Designing a minibinder against the Tol-pal system-associated acyl-CoA thioesterase

The target is the Tol-pal system-associated acyl-CoA thioesterase, a bacterial enzyme. Its binding site here combines a beta strand with a neighbouring helical patch.

Target sequence: MGTSASSPSPARADSSRRPDVSEATIGATFSWPTRVYWEDTDAGGVVYHAQYLAFMERARTEWMRAHGYGQELLRREHDLVFAVRAMQIDFLKPARLDDALEVEVELTECRRASAVFAQTIRRGDEVLLTAQVRVAALDAAGFRPRGIPSPLLDELKSLERPR

The starting design is a minibinder of 76 residues: GVHIELNLSPDKTVIFNIYKDGYFVKITIIVNGDVVEVIPESSEDSFSGLLKEELREKLKELGLEEFLYFIMSFVQ

Co-folded model of the target and the binder:
Amino acid sequence: MGTSASSPSPARADSSRRPDVSEATIGATFSWPTRVYWEDTDAGGVVYHAQYLAFMERARTEWMRAHGYGQELLRREHDLVFAVRAMQIDFLKPARLDDALEVEVELTECRRASAVFAQTIRRGDEVLLTAQVRVAALDAAGFRPRGIPSPLLDELKSLERPR
Amino acid sequence: GVHIELNLSPDKTVIFNIYKDGYFVKITIIVNGDVVEVIPESSEDSFSGLLKEELREKLKELGLEEFLYFIMSFVQ
């Protein structure tokens, strides 16, 4: 879906026009839409705590894919997988059956062999959960620590949005 | 709300720091057979030797049943 109308910038004369990427699109946070289904919830329609981790993992996967790096390509062509090493999670408000969620992903730190993502799960304007997730790079063949290869490392560093 | 800090060490130790409703519980899980340590209120107290099945009951006793599947997903 396009941005809502008038991207909030002050009205410029018109337009000209470059879409412009220059200002209207900068700063947008990647977000992955997620619908809550019965399978995600208890009998009362409240999302299981563990299911939020799956929502977050899927969103991180799609973030990487959107930047050109699907997980099978990383495994097959770079001998690379990422594994979670640490998480800090605040469960603020519950999600419920049929909620439409936005699962945000932002890379906040990229080191030679690890990265940190900040993630937020929203329902409209409500923040339901925030998290920081540290992942480590491992070789896919033996799950041993390894460096993130260039050019991926350089690309990830260019995507950092430090908090 | 509930705040959880989770650390996964290379030697298969999983540490949960769980802050809920004014309570703090630290749970250390060492994946070496069925040994699990539960450290309530401080890191100085521990109880080792629990079988995986006993971990489920301990989590219920600590009022953490809603996190049962979350925590058990890290116990193999």

The binder's first strand pairs with the target's strand, with V2, I4, L6 and L8 making backbone hydrogen bonds to target F91, I89, M87 and R85, respectively. Its second helix sets E66, F67 and F70 against a surface formed by target H49, A50, L53 and F91. All structures and outcomes here are computed rather than measured, so experiments might tell a different story.

Each round makes one or more substitutions in the current lead, the best binder so far.

1. Binder E5 only grazes target M87 and Q88, L8 rests on target V84 and R85, and F70 lies against target A50 and L53. If only improvements are worth keeping, does the combination of E5Q, L8T and F70K qualify? It doesn't; predicted binding falls sharply, and no reliable pose emerges. Putting polar or charged groups at two hydrophobic contacts is the likely cause, though the substitutions cannot be judged separately.

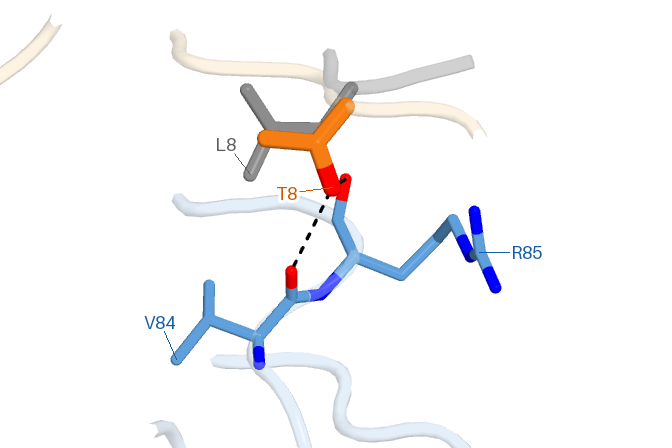
L8T is shown beside target V84 and R85, with the old side chain gray, the new one orange and target residues blue. Each close-up shows one of several predicted models, with close polar atoms joined by dashes; the description keeps to bonds found in a majority of the models.

2. Binder E5 sits in the first strand, just brushing target M87 and Q88. Does the binder attach better after E5N? No, it is predicted to attach about as before, and the starting design remains the current lead. N5 touches the same pair just as lightly, while binder F74 gains a contact with target L53. The charge at position 5 seems to matter little.

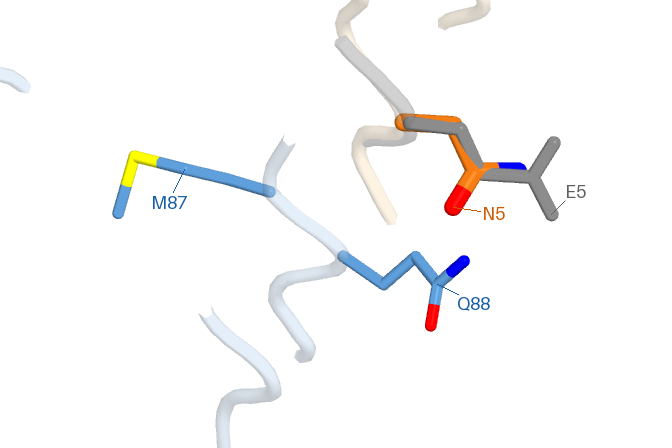
E5N is shown with target M87 and Q88.

3. In the binder's second helix, E66 leans on target H49. Does E66I impair binding? Yes, modelled binding is impaired, so E66 stays. The isoleucine settles against target Y48 instead. Glutamate can accept hydrogen bonds, which may make it a better partner for histidine than a branched hydrocarbon is.

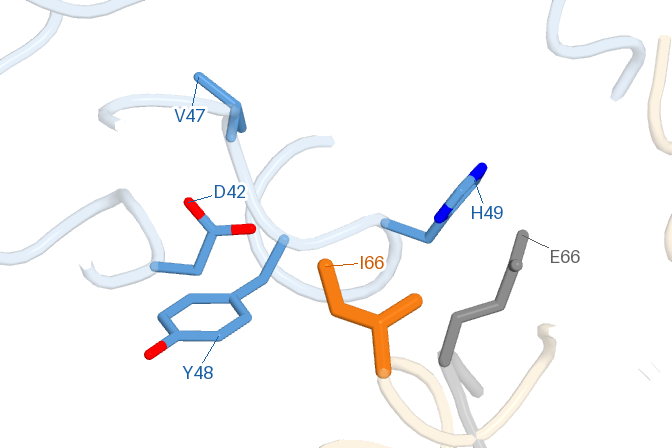
E66I is shown among target D42, V47, Y48 and H49.

4. Besides pairing through their backbones, binder I4, L6 and L8 use their side chains: I4 meets target F91, L6 meets target M87, and L8 meets target V84 and R85. Does a variant with I4L, L6N and L8E gain or lose affinity? It loses a great deal of predicted affinity and is dropped. It cannot be placed reliably on the target, suggesting that strand pairing needs support from well-fitting hydrophobic side chains.

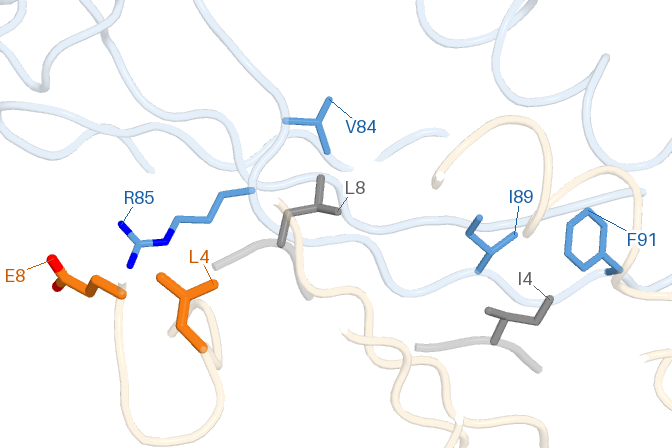
I4L and L8E are shown near target V84, R85, I89 and F91, with the variant laid onto the earlier design's pose.

5. Binder V2 touches target F91 and shares a backbone hydrogen bond with it. Does V2I earn a place in the design? It doesn't; computed binding is flat. I2 keeps the hydrogen bond but loses the packing, so that side-chain contact probably contributes little.

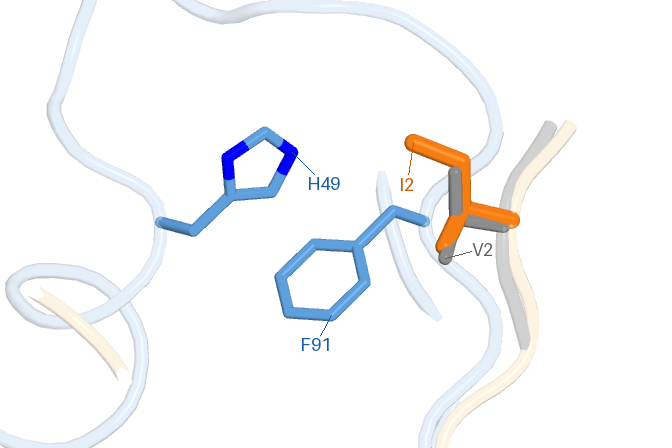
V2I is shown with target H49 and F91.

6. In the first strand, binder H3 hydrogen-bonds to the backbone of target I89 and to target D90, which it also presses against. Does the binder hold on better after H3S? Yes, it is predicted to hold better, and this variant becomes the current lead. S3 keeps only the bond to D90. Binder E5 now rests on target Q88, while binder L8 loses its packing against target V84 and R85. A small hydroxyl-bearing side chain may suit the aspartate, but with several contacts lost, the gain is not clearly explained.

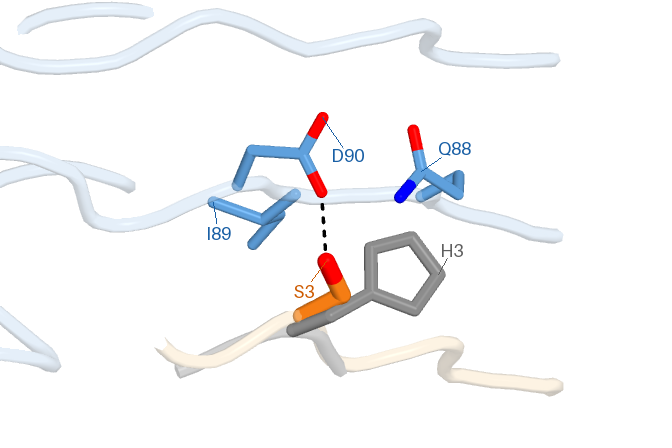
H3S is shown with target Q88, I89 and D90.

7. In the current lead, V2 pairs with target F91, L6 pairs with and rests on target M87, and F70 covers target H49, A50 and L53. Do V2A, L6A and F70A together impair binding? Yes, predicted binding is severely impaired, with no dependable pose, and the set is discarded. Alanine can still make backbone hydrogen bonds, so the likely losses are buried hydrophobic surface and perhaps strand stability.

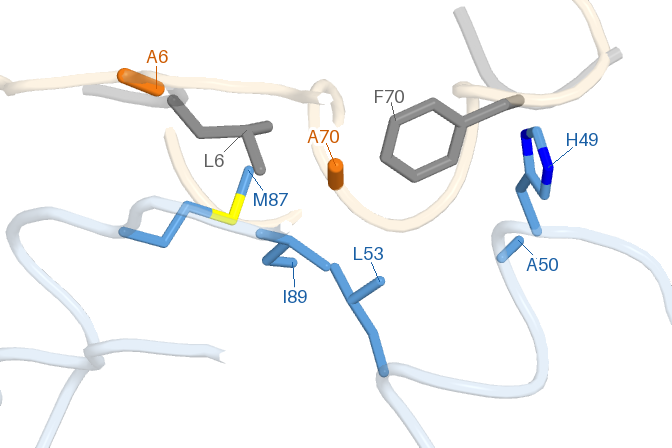
L6A and F70A are shown with target H49, A50, L53, M87 and I89.

8. From the second helix, binder F67 reaches both H49 and F91 of the target. Does F67I gain or lose affinity relative to the current lead? It loses predicted affinity, so F67 stays. I67 touches H49 but no longer F91, and the return of binder L8's packing against target V84 and R85 does not compensate. The aromatic ring probably provides the reach to bridge the target's helix and strand.

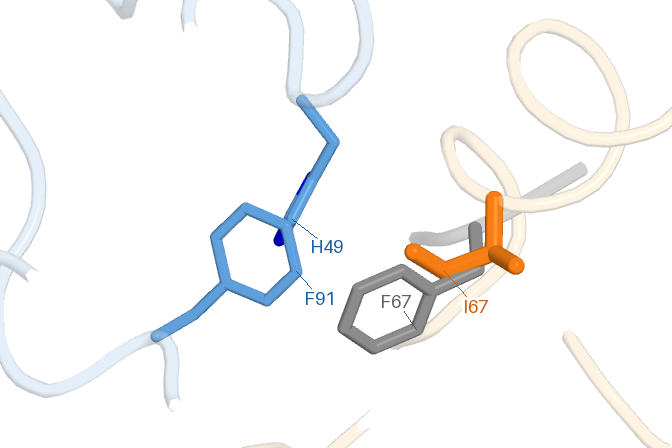
F67I is shown with target H49 and F91.

9. Binder L6 pairs with and lies against target M87, L8 holds target R85 only through the backbone, and L68 in the second helix has no lasting target contact. Do L6I, L8I and L68F qualify as an improvement? They qualify; modelled binding goes up, and all three are carried forward. I6 keeps its contacts, and I8 adds packing against target V84 and R85. Binder E66 gains a backbone hydrogen bond to target H49, while binder F70 and F74 reach target F91 and L53, respectively. Isoleucine favors strands and may steady this one, though L68F could also contribute.

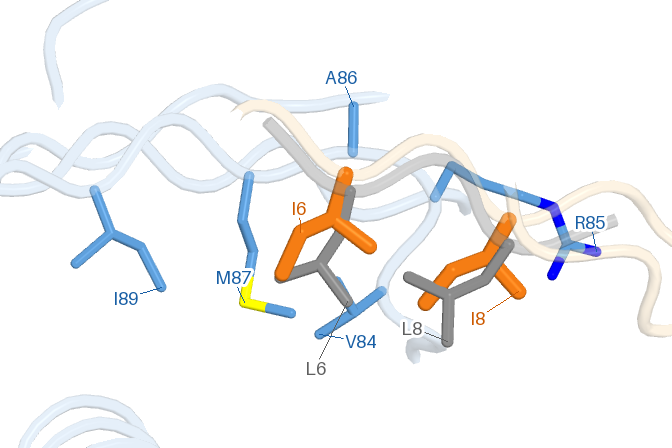
L6I and L8I are shown along target V84, R85, A86, M87 and I89.

10. At the start of the binder's first strand, G1 only skims target F91. Does the binder attach better after G1S? No, it is expected to attach about as before, and the current lead stands. S1 makes a backbone hydrogen bond to target R85, at the other end of the target strand. The binder adopts a different pose, so this bond is not simply an addition to the old interface.

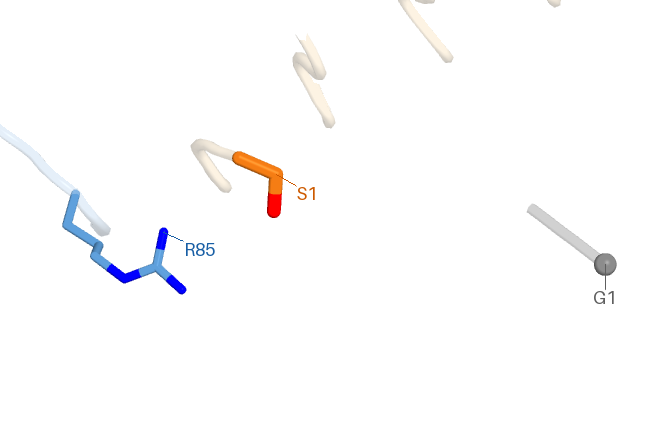
G1S is shown near target R85, with the old binder laid onto the new pose.

11. Binder P10 lies in the loop after the first strand, without a persistent target contact. Does P10E impair binding? No; predicted binding is left intact, but with no gain, P10 stays. E10 makes only glancing contact with target P145, probably too little to matter.

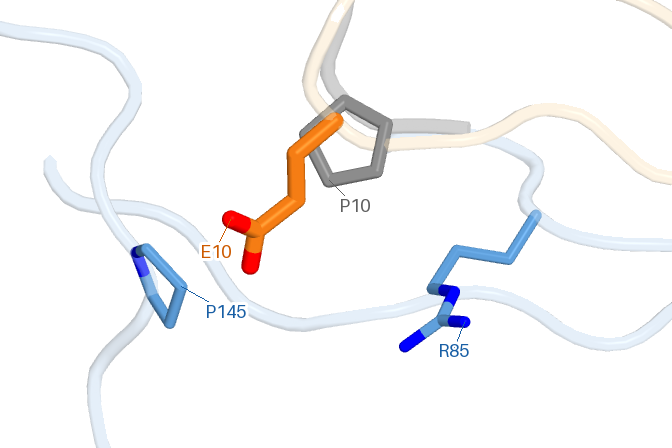
P10E is shown with target R85 and P145.

12. Binder G1 still brushes target F91, while F47 in the binder's fifth strand and L62 in its first helix make no regular target contact. Does combining G1S, F47Y and L62Y gain or lose affinity? It gains predicted affinity and becomes the current lead. S1 now sits against target L92, and neither tyrosine engages the target. Since G1S alone makes no clear difference, one or both tyrosines may help indirectly, perhaps through the binder's fold.

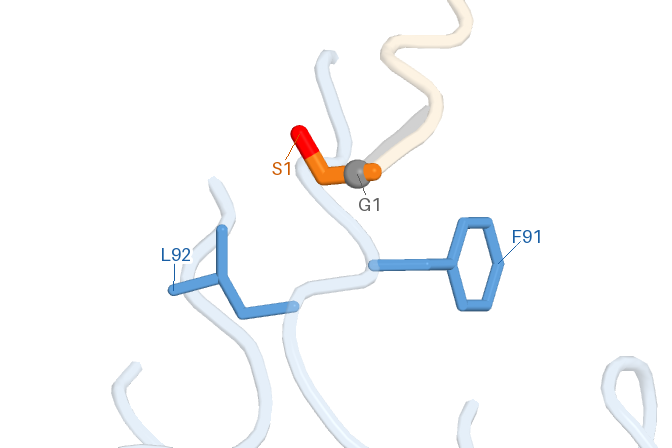
G1S is shown with target F91 and L92.

13. Binder S3 hydrogen-bonds to target D90, I6 pairs with and rests on target M87, and F70 spans target H49, A50, L53 and F91. Is the set S3E, I6L and F70L worth keeping? It isn't; computed binding goes down. E3 bonds to and lies against target Q88, but brings a negative charge close to D90. L6 retains the M87 contacts, whereas L70 loses F91. Charge repulsion and the missing ring are both plausible causes, and this round cannot separate them.

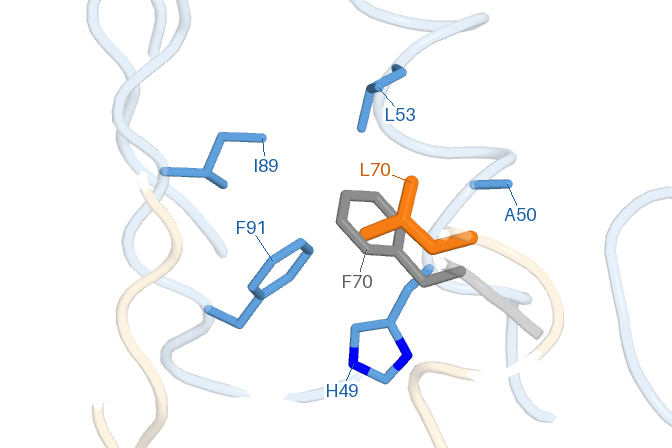
F70L is shown with target H49, A50, L53, I89 and F91.

14. Q76, the binder's terminal residue, has no sustained contact with the target. Does the binder attach better after Q76N? No, predicted attachment is much as before, and Q76 stays. N76 also stays clear of the target, so shortening this amide side chain probably changes little.

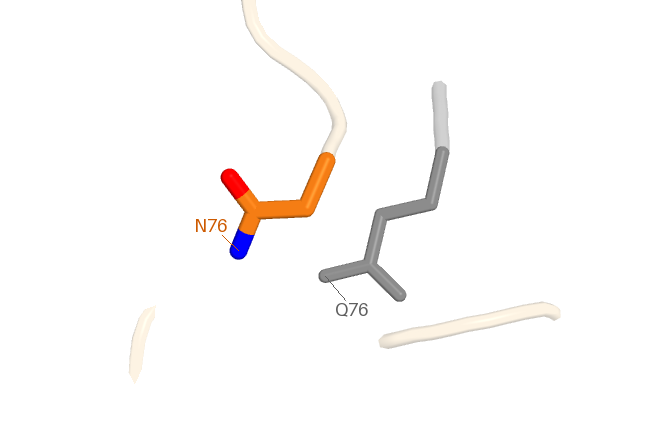
Q76N is shown with no target residue close enough to draw.

15. Binder L51 sits in a loop and does not consistently touch the target. Does L51S weaken binding? No; modelled binding holds level, and the current lead is unchanged. S51 makes no lasting contact either, although binder F70 picks up target I89. This loop position appears to tolerate a small polar residue.

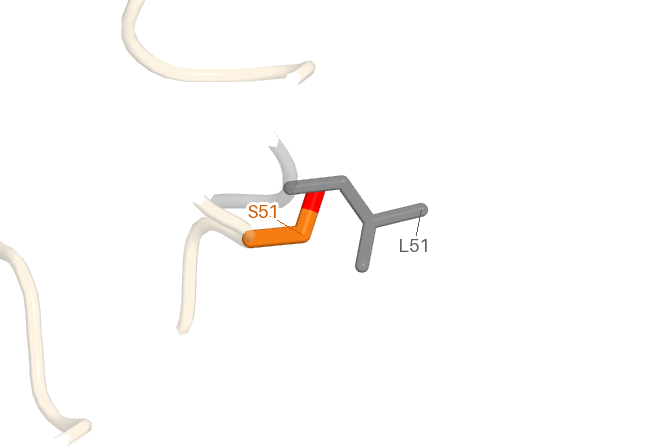
L51S is shown with no target residue within drawing range.

16. Binder P40 lies in the fourth strand, off the interface. Does P40F gain or lose affinity? It gains predicted affinity and is carried forward. F40 has no stable target contact, and the only addition is binder E5 resting on target Q88. The contacts explain little here. Proline lacks a backbone amide hydrogen and often disrupts strands, so replacing it may steady the binder's sheet.

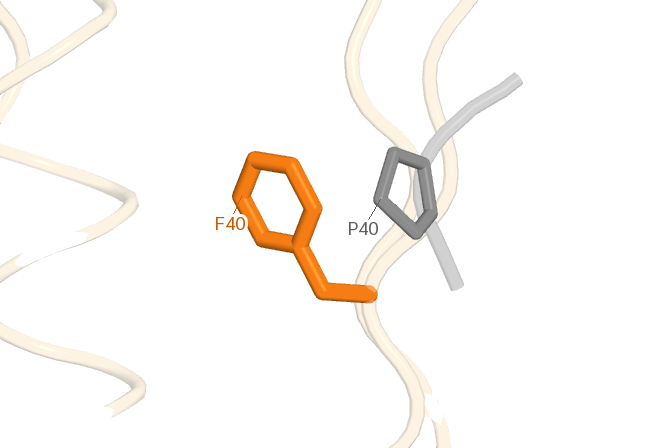
P40F is shown with the old binder laid onto the new pose and no target residue close enough to draw.

17. K12 and I15 in the binder's second strand and V25 in its third all lack lasting target contacts. Do K12F, I15T and V25I impair binding? Yes, predicted binding is impaired, and none is kept. The new residues do not engage the target either, yet the pose changes. Altered packing within the binder may be responsible, but no single substitution can be blamed.

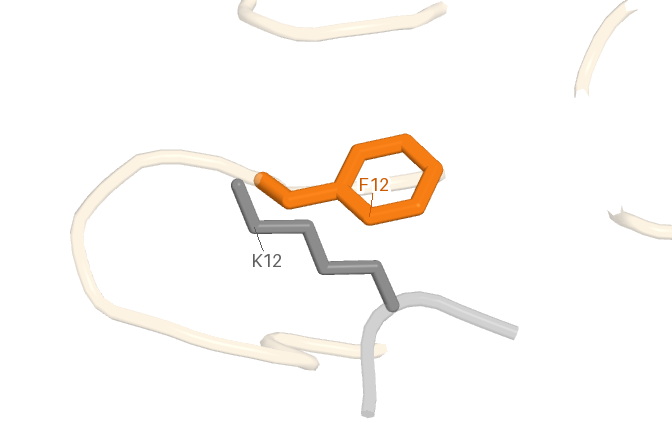
K12F is shown with the old binder laid onto the new pose and no target residue near enough to draw.

The best design overall comes from round 16: SVSIEINISPDKTVIFNIYKDGYFVKITIIVNGDVVEVIFESSEDSYSGLLKEELREKLKEYGLEEFFYFIMSFVQ

It carries G1S, H3S, L6I, L8I, P40F, F47Y, L62Y and L68F. It is predicted to bind far better than the starting design, and its interface is modelled with confidence.

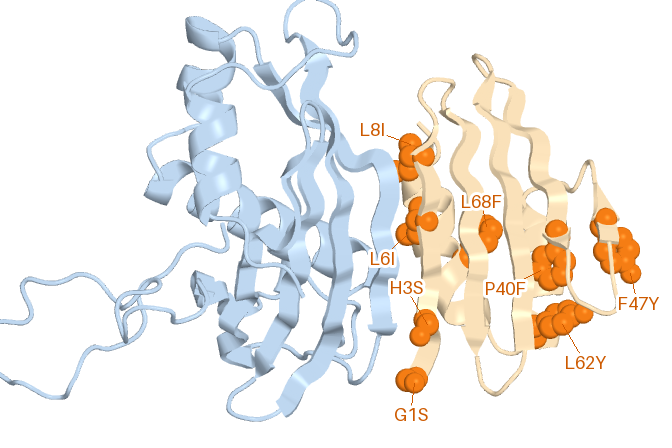
The final complex is shown with the target pale blue, the binder pale orange and side chains that differ from the start as orange spheres.

Against this target, the predictions favor a binder strand that pairs with the stretch from R85 to F91 through binder positions 2, 4, 6 and 8. Branched hydrophobic side chains suit these positions, with valine or isoleucine at 2 and isoleucine at the others. Serine is favored at position 3, opposite target D90, while position 5 accepts glutamate or asparagine.

On the binder's second helix, the predictions favor glutamate at 66, which hydrogen-bonds to target H49, and phenylalanines at 67 and 70, which bridge target H49 and F91. Binder F70 also covers target A50 and L53, and binder F74 lies against target L53 and M87. Positions off the interface can matter too, as phenylalanine in place of proline at 40 suggests.

The predictions argue against isoleucine at 66 or 67. With less certainty, because the evidence comes from combined substitutions, they also discourage polar side chains at 6 and 8, alanine at 6, losing the ring at 70, and a negative charge beside target D90.